Reshaping a minibinder for a Pseudomonas response regulator

The target is a Pseudomonas response regulator receiver domain-containing protein, possibly just one domain of it: MNVLLVDDTEFNRTLPRVLLERYGCRVSECSNGADALRMASEDDFDCVLLDIMMPGMSGIEVCQQLRRNPTLAQLRIIAYTAHALPAETCEIMAAGFDDILIKPIDIHNLLAMVGITAK

The starting binder has 67 residues: MSELEREIASFLELVAEIAKRGGEEERDQVMQYLYVMRVLRRDGDLDLEIMREFKKAIRKMLEAARQ

Predicted starting complex, target first:
């Protein structure tokens, strides 16, 4: 299982990275939307865990651009956010995200959303 | 005291330092680590490697906050 973590802050990436690696994922990281788009087109990922609130290109815009690429139709895109009001949830799902992971991270939800069988 | 318990204790000392010296954002971030640590411990999934990674991340946060 290959996962791309996209978040502008290293501290926000450490927690999901440690958990995903613990359960056997190969994890790649980047800190901005442009790199996320480039990496997703250059490498094969099963899942992207994507922060919504990034400076410059937002996670919404990244998701929309990923969805325009038909070769990435199988890619799972999970929004990773501190909170989602109902209107924000609608906007996130409308952009093409497959699911929303709310901080603080729940290990079982994380594993289920990326498609890892929990022991 | 086991080695895991010693690592948890030293992790909690770092959490306390962030609570004392950090801003609201740093406090929110470290509370996420604390929450996850407690869930892992309750479920029997916490180990030394995880605790060392968590401590490493919080030490970097403290260093950044002091700049």
């Amino acid at each position: 299982m290959n996962v791309l973590l996209v978040d502008d802050t290293e501290f926000n990436r450490t927690l999901p990275r440690v958990l995903l690696e613990r359960y056997g994922c190969r994890v790649s990281e980047c800190s901005n939307g442009a790199d996320a788009l480039r990496m997703a087109s250059e490498d094969d990922f099963d899942c992207v865990l994507l922060d919504i609130m990034m400076p410059g290109m937002s996670g919404i815009e990244v998701c929309q651009q990923l969805r325009r690429n038909p070769t990435l139709a199988q890619l799972r895109i999970i929004a990773y956010t501190a909170h989602a009001l109902p209107a924000e949830t609608c906007e996130i799902m409308a952009a093409g995200f497959d699911d929303i992971l709310i901080k603080p991270i729940d290990i079982h939800n994380l594993l289920a959303m990326v498609g890892i069988t929990a022991k | 005291m086991s080695e895991l318990e010693r690592e948890i204790a030293s992790f909690l000392e770092l959490v306390a330092e962030i609570a004392k010296r950090g801003g609201e954002e740093e406090r929110d971030q470290v509370m996420q680590y604390l929450y996850v640590m407690r869930v892992l411990r309750r479920d029997g999934d916490l180990d030394l490697e995880i605790m060392r990674e968590f401590k490493k991340a919080i030490r970097k946060m403290l260093e950044a906050a002091r700049q």

The site centres on a target helix bearing hydrophobic Phe11, Leu15, Val18 and Leu19, edged by charged Glu10, Arg17, Glu21 and Arg22. Beside it, a target loop carries Lys103, Pro104 and Ile105. The binder lays its second and third helices across this surface.

Nothing here is measured in a laboratory: all structures and effects on binding are a model's predictions. Each variant is built from, and compared with, the best so far, called the working design. Substituted residues are always the binder's, and the partners they touch are the target's.

Problem: In the second helix, Gln32 rests on target Pro104; in the third, Ile50 lies against Val18 and Arg22. What do Q32K and I50V do together?

Solution: The model finds binding far less likely and cannot place the variant with confidence. Added positive charge near target Lys103 or reduced cover over Val18 could be responsible.

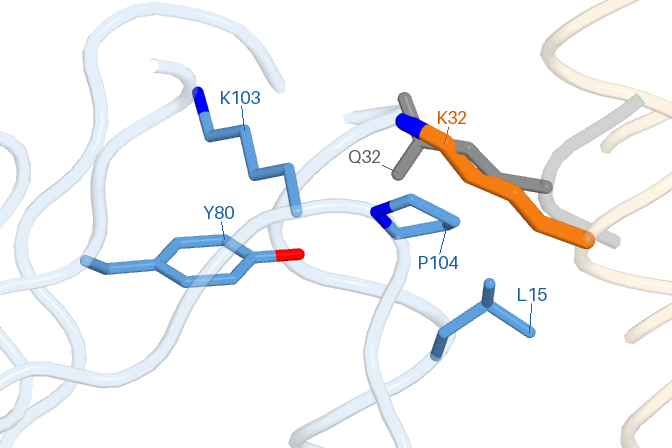
Q32K near target Leu15, Tyr80, Lys103 and Pro104, with the old side chain gray, the new one orange and target residues blue. Throughout, dashed lines are the polar contacts of just the one model drawn; the discussion ignores those that don't recur across predictions.

Problem: Asp43 grazes target His108, while Phe54 covers Leu15 and Val18. How do D43T and F54M fare?

Solution: Predicted binding is less likely, with no reliable pose. Flexible methionine may cover the hydrophobic patch less well than a ring, though D43T could contribute.

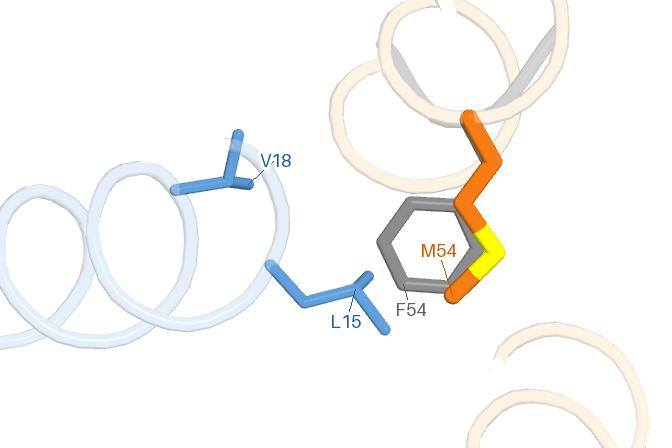
F54M beside target Leu15 and Val18.

Problem: Asp47, in a binder loop, forms a salt bridge with target Arg22. What follows from D47Q?

Solution: This variant is far less likely to bind, by the model. No dependable pose emerges, but since glutamine is neutral, the charge pair is probably an important anchor.

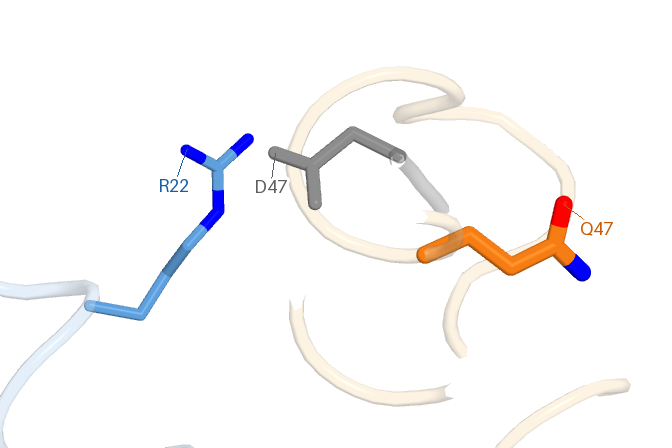
D47Q near target Arg22, with the variant laid onto the earlier design's pose.

Problem: Tyr35 brushes target Pro104 and Ile105, and Lys60 pairs with Glu10. What about Y35V with K60V?

Solution: The modelled chance of binding is about the same, so the starting design stays. Val35 has no lasting contact, and Val60 trades the salt bridge for packing against Phe11. Either the old contacts matter little, or the new one compensates.

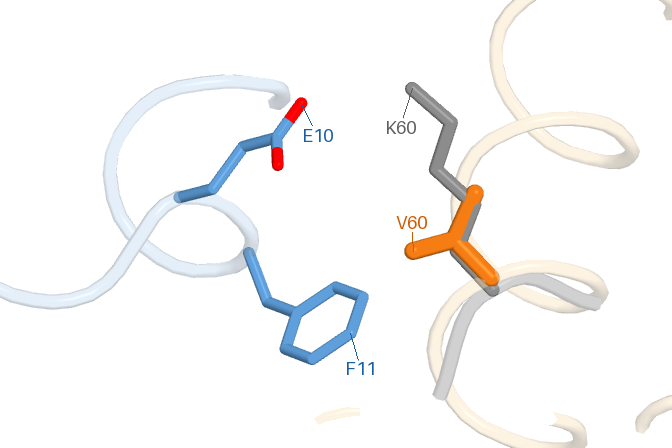
K60V with target Glu10 and Phe11.

Problem: Gln29 skims target Phe11 and Asn12, while Glu53 pairs with Arg17 and touches Val18. What happens with Q29E and E53R?

Solution: Binding becomes far more likely in the model, and this is now the working design. Glu29 settles against Phe11. Arg53 keeps Val18 and forms a salt bridge with Glu21, despite the like charge of nearby Arg17. Binder Gln32 gains a hydrogen bond to the Ile105 backbone, while binder Tyr33 loses one to the Phe11 backbone. The new pairing and shifted fit may both help, but neither substitution can claim the credit alone.

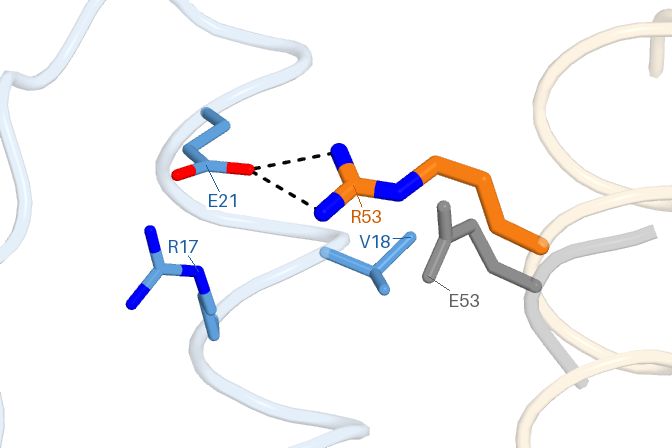
E53R among target Arg17, Val18 and Glu21.

Problem: Tyr33 leans on target Leu15, and the backbone of loop residue Asp45 hydrogen-bonds to Arg22. What do Y33F and D45G bring?

Solution: The predicted likelihood of binding drops sharply. Phe33 touches Phe11, Thr14 and Leu15, but Gly45 hardly reaches Arg22. Glycine may loosen the loop, and the missing tyrosine hydroxyl may also matter.

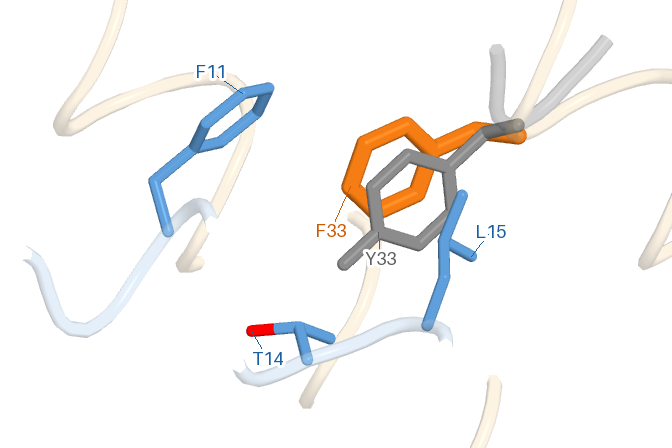
Y33F beside target Phe11, Thr14 and Leu15.

Problem: Tyr35 meets target Pro104, Val36 meets Leu19 and Ile107, and Arg53 and Lys60 pair with Glu21 and Glu10. How does the combination Y35V, V36Y, R53F and K60E fare?

Solution: By the model, it is far less likely to bind, and its placement is uncertain. Removing two salt bridges while enlarging a central side chain plausibly spoils the fit.

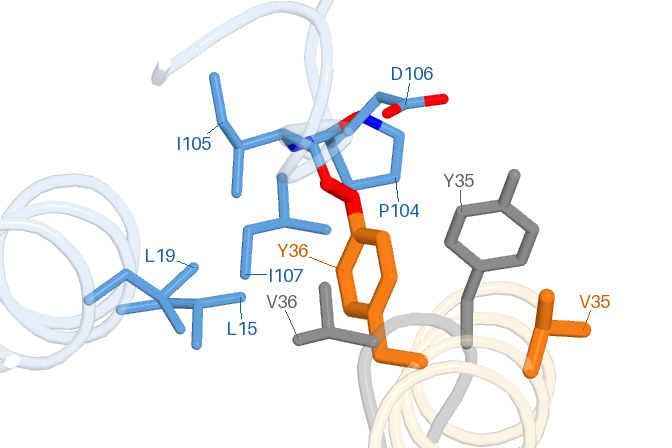
V36Y and Y35V with target Leu15, Leu19, Pro104, Ile105, Asp106 and Ile107.

Problem: Late in the third helix, Met61 touches target Phe11, and Ala64 has no steady partner. What comes of M61S and A64P?

Solution: The model makes binding much less likely. Ser61 still reaches Phe11, but binder Gln32 loses its bond to the Ile105 backbone. Serine offers little hydrophobic surface, and proline may disturb the helix.

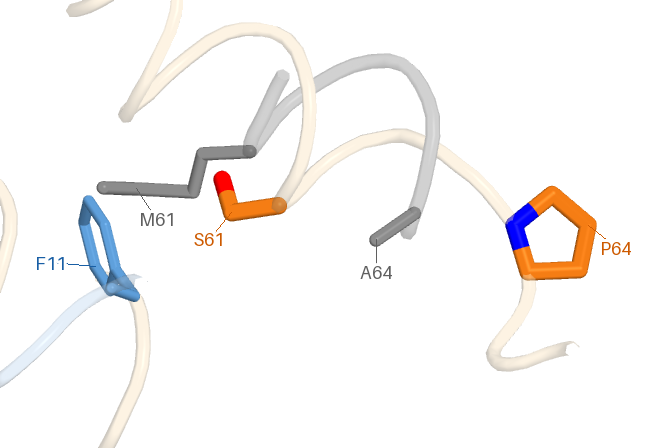
M61S and A64P with target Phe11.

Problem: Gln32 contacts target Leu15, Lys103 and Pro104 and hydrogen-bonds to the Ile105 backbone. What does Q32N, one carbon shorter, do?

Solution: The variant is more likely to bind, by the model, and becomes the working design. Asn32 keeps the backbone bond and adds a hydrogen bond to Tyr80, while binder Glu29 gains a salt bridge with Lys103. The shorter amide seems well placed to serve both polar partners.

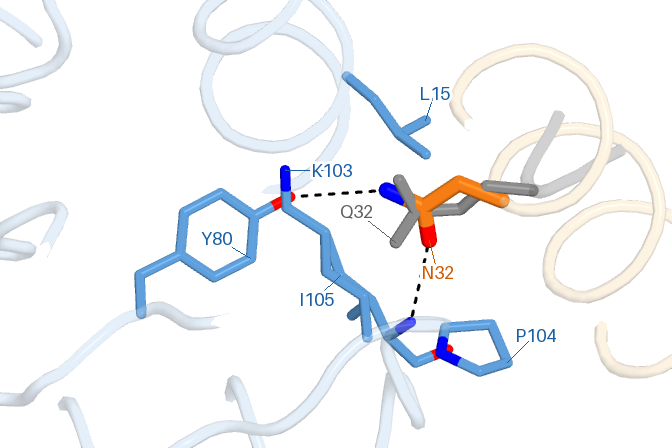
Q32N among target Leu15, Tyr80, Lys103, Pro104 and Ile105.

Problem: Glu26 and Glu29 both touch target Phe11, and Glu29 also pairs with Lys103. What is the effect of E26K and E29V?

Solution: Modelled binding is far less likely. Lys26 makes no steady contact, Val29 keeps only Phe11, and binder Asn32 loses its bond to Tyr80. Removing negative charge near target Lys103 is a plausible cause.

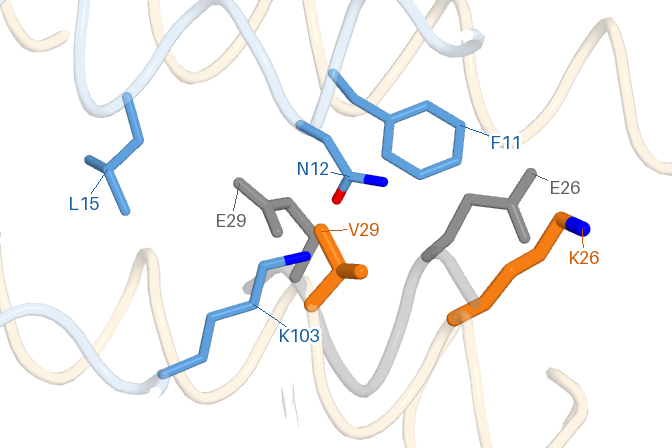
E29V and E26K with target Phe11, Asn12, Leu15 and Lys103.

Problem: Asp28 and Ile58 lack steady partners, Val39 grazes target Ile107, and Met61 sits against Phe11. What do D28E, V39K, I58A and M61F do?

Solution: The model rates binding more likely, so all four enter the working design. Glu28 reaches Ala82, and Phe61 lies against Thr9 and Phe11, while Lys39 and Ala58 make only glancing contacts. Binder Ile18 now meets Phe11 too. A snugger enclosure for that target ring may explain the gain, though no substitution is isolated.

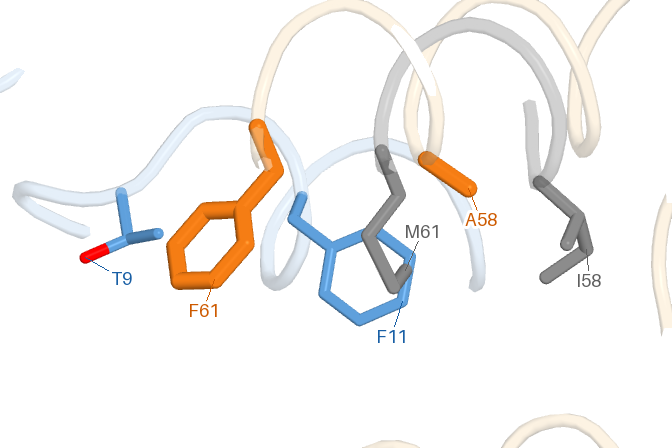
M61F and I58A near target Thr9 and Phe11.

Problem: Asn32 hydrogen-bonds to target Tyr80 and the Ile105 backbone. How does N32T compare?

Solution: Its predicted chance of binding is far lower. Thr32 touches Leu15, Pro104 and Ile105 but makes neither hydrogen bond, suggesting that packing alone cannot replace the amide.

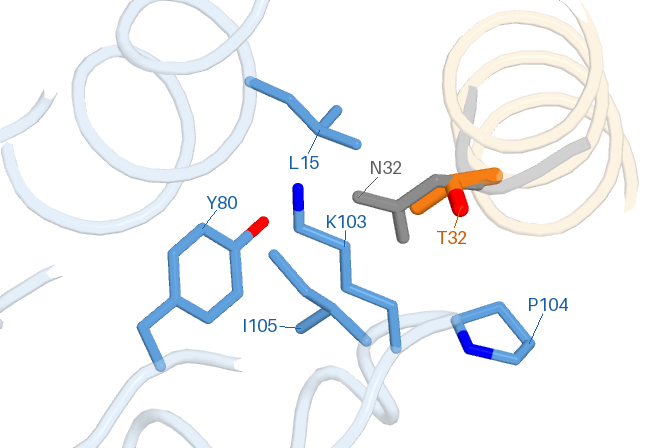
N32T among target Leu15, Tyr80, Lys103, Pro104 and Ile105.

Problem: Glu29 touches target Phe11 and Asn12 and pairs with Lys103; Val36 nestles among Leu15, Leu19 and Ile105. What about E29K with V36Y?

Solution: Binding is much less likely, according to the model. Lys29 hydrogen-bonds to Asn12 and Tyr36 to the Ile107 backbone, but the salt bridge disappears, as does binder Asn32's bond to Tyr80. The reversed charge or added bulk may outweigh the new bonds.

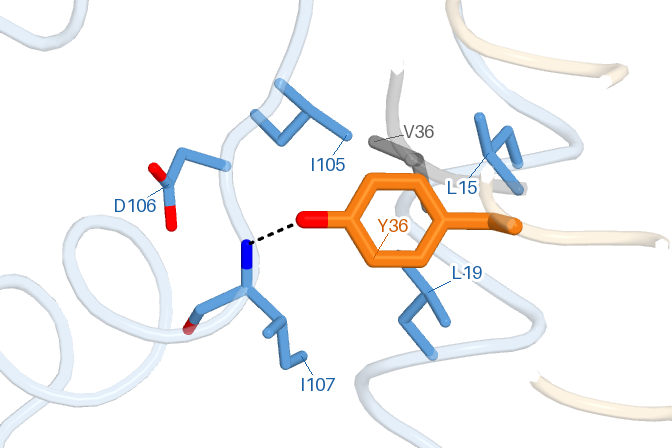
V36Y with target Leu15, Leu19, Ile105, Asp106 and Ile107.

Problem: Phe54 spans target Leu15 and Val18, and Ala58 just reaches Phe11. What follows from F54L and A58P?

Solution: The model judges this variant less likely to bind. Pro58 rests against Phe11, but Leu54 keeps only Leu15. Thinner hydrophobic cover and a proline within the third helix are both plausible costs.

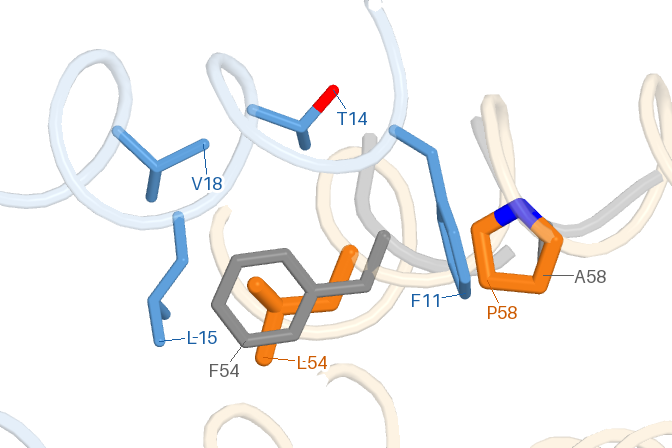
F54L and A58P beside target Phe11, Thr14, Leu15 and Val18.

Problem: Ile18, in the first helix, touches target Phe11, while Arg53 contacts Val18 and pairs with Glu21 near Arg17. What do I18V and R53I change?

Solution: The computed likelihood of binding falls. Both positions keep their hydrophobic contacts, but the Glu21 bridge goes, and binder Phe61 leaves Thr9 and Phe11. Either loss could explain the decline.

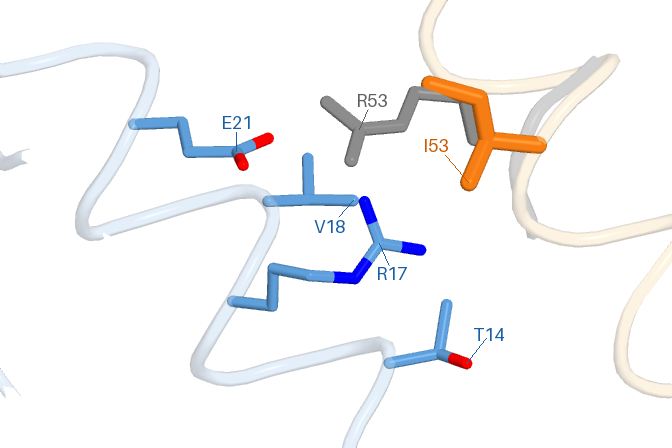
R53I among target Thr14, Arg17, Val18 and Glu21.

Problem: Tyr33 now lies against target Phe11 and Leu15 and hydrogen-bonds to the Phe11 backbone. What does Y33L do?

Solution: It leaves binding far less likely in the model, with no trustworthy pose. Leucine has neither the ring nor the hydroxyl, so hydrophobicity alone appears insufficient here.

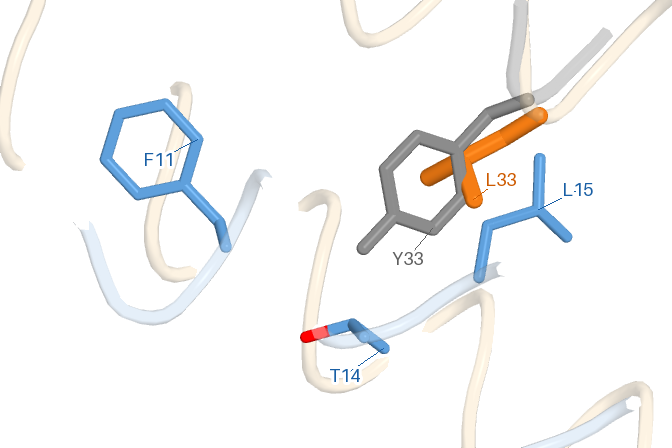
Y33L beside target Phe11, Thr14 and Leu15.

Problem: Glu25 has no steady partner, and Asn32 bonds to target Tyr80 and the Ile105 backbone. How do E25D and N32H fare?

Solution: The pair is predicted to make binding far less likely. His32 retains the backbone bond but not the one to Tyr80, and binder Tyr35 and Val36 both lose Ile105. The larger ring may fit poorly, although E25D is not tested separately.

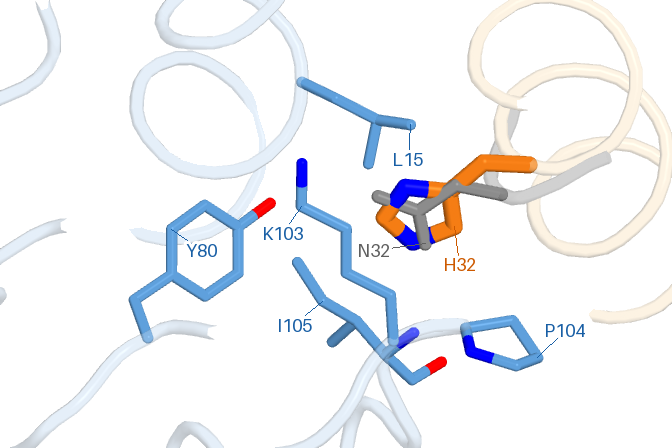
N32H among target Leu15, Tyr80, Lys103, Pro104 and Ile105.

Problem: Arg53 touches target Val18 and pairs with Glu21, and Ala57 sits against Thr14. What happens with R53F and A57Y?

Solution: By the model, binding is much less likely, and no pose is convincing. Phenylalanine cannot form the salt bridge, and tyrosine may crowd a space that suits alanine.

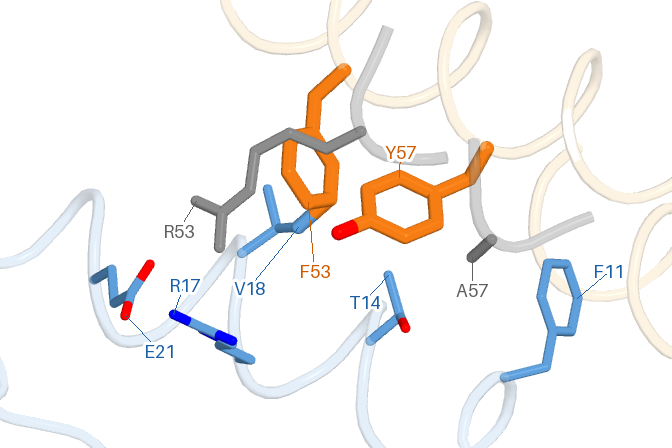
R53F and A57Y with target Phe11, Thr14, Arg17, Val18 and Glu21.

The best design overall carries D28E, Q29E, Q32N, V39K, E53R, I58A and M61F. The model is confident in its interface and finds it far more likely to bind than the start.

Its sequence is: MSELEREIASFLELVAEIAKRGGEEEREEVMNYLYVMRKLRRDGDLDLEIMRRFKKAARKFLEAARQ

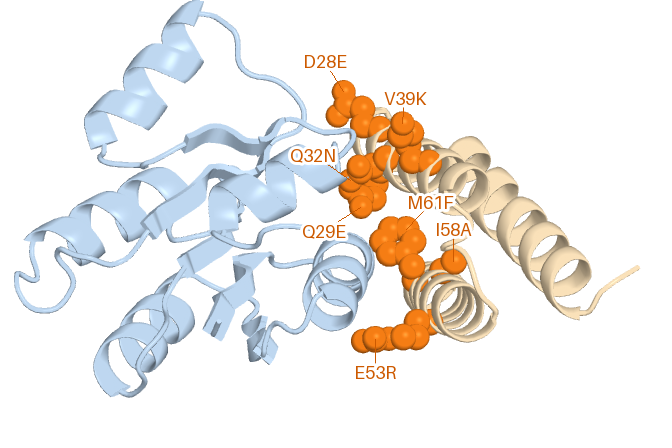
The final complex, with the target pale blue, the binder pale orange and side chains that differ from the start as orange spheres.

What does this target want? The predictions favor a hydrophobic centre, with binder Val36, Leu40, Ile50 and Phe54 covering target Leu15, Val18 and Leu19, and binder Ile18, Tyr33 and Phe61 gathered around target Phe11. Single substitutions give the clearest preferences: asparagine at binder position 32 to bond with target Tyr80 and the Ile105 backbone, tyrosine over leucine at 33, and aspartate at 47 facing target Arg22.

Combined substitutions also point, less directly, to an acid at binder position 29 for target Lys103, arginine at 53 for target Glu21, and small side chains at 36 and 57. Binder positions 35 and 60 seem more tolerant. The predictions argue against removing the charges at 29, 47 and 53 or putting threonine at 32 and, more tentatively, against tyrosine at 36 or 57, glycine at 45 and proline in the third helix.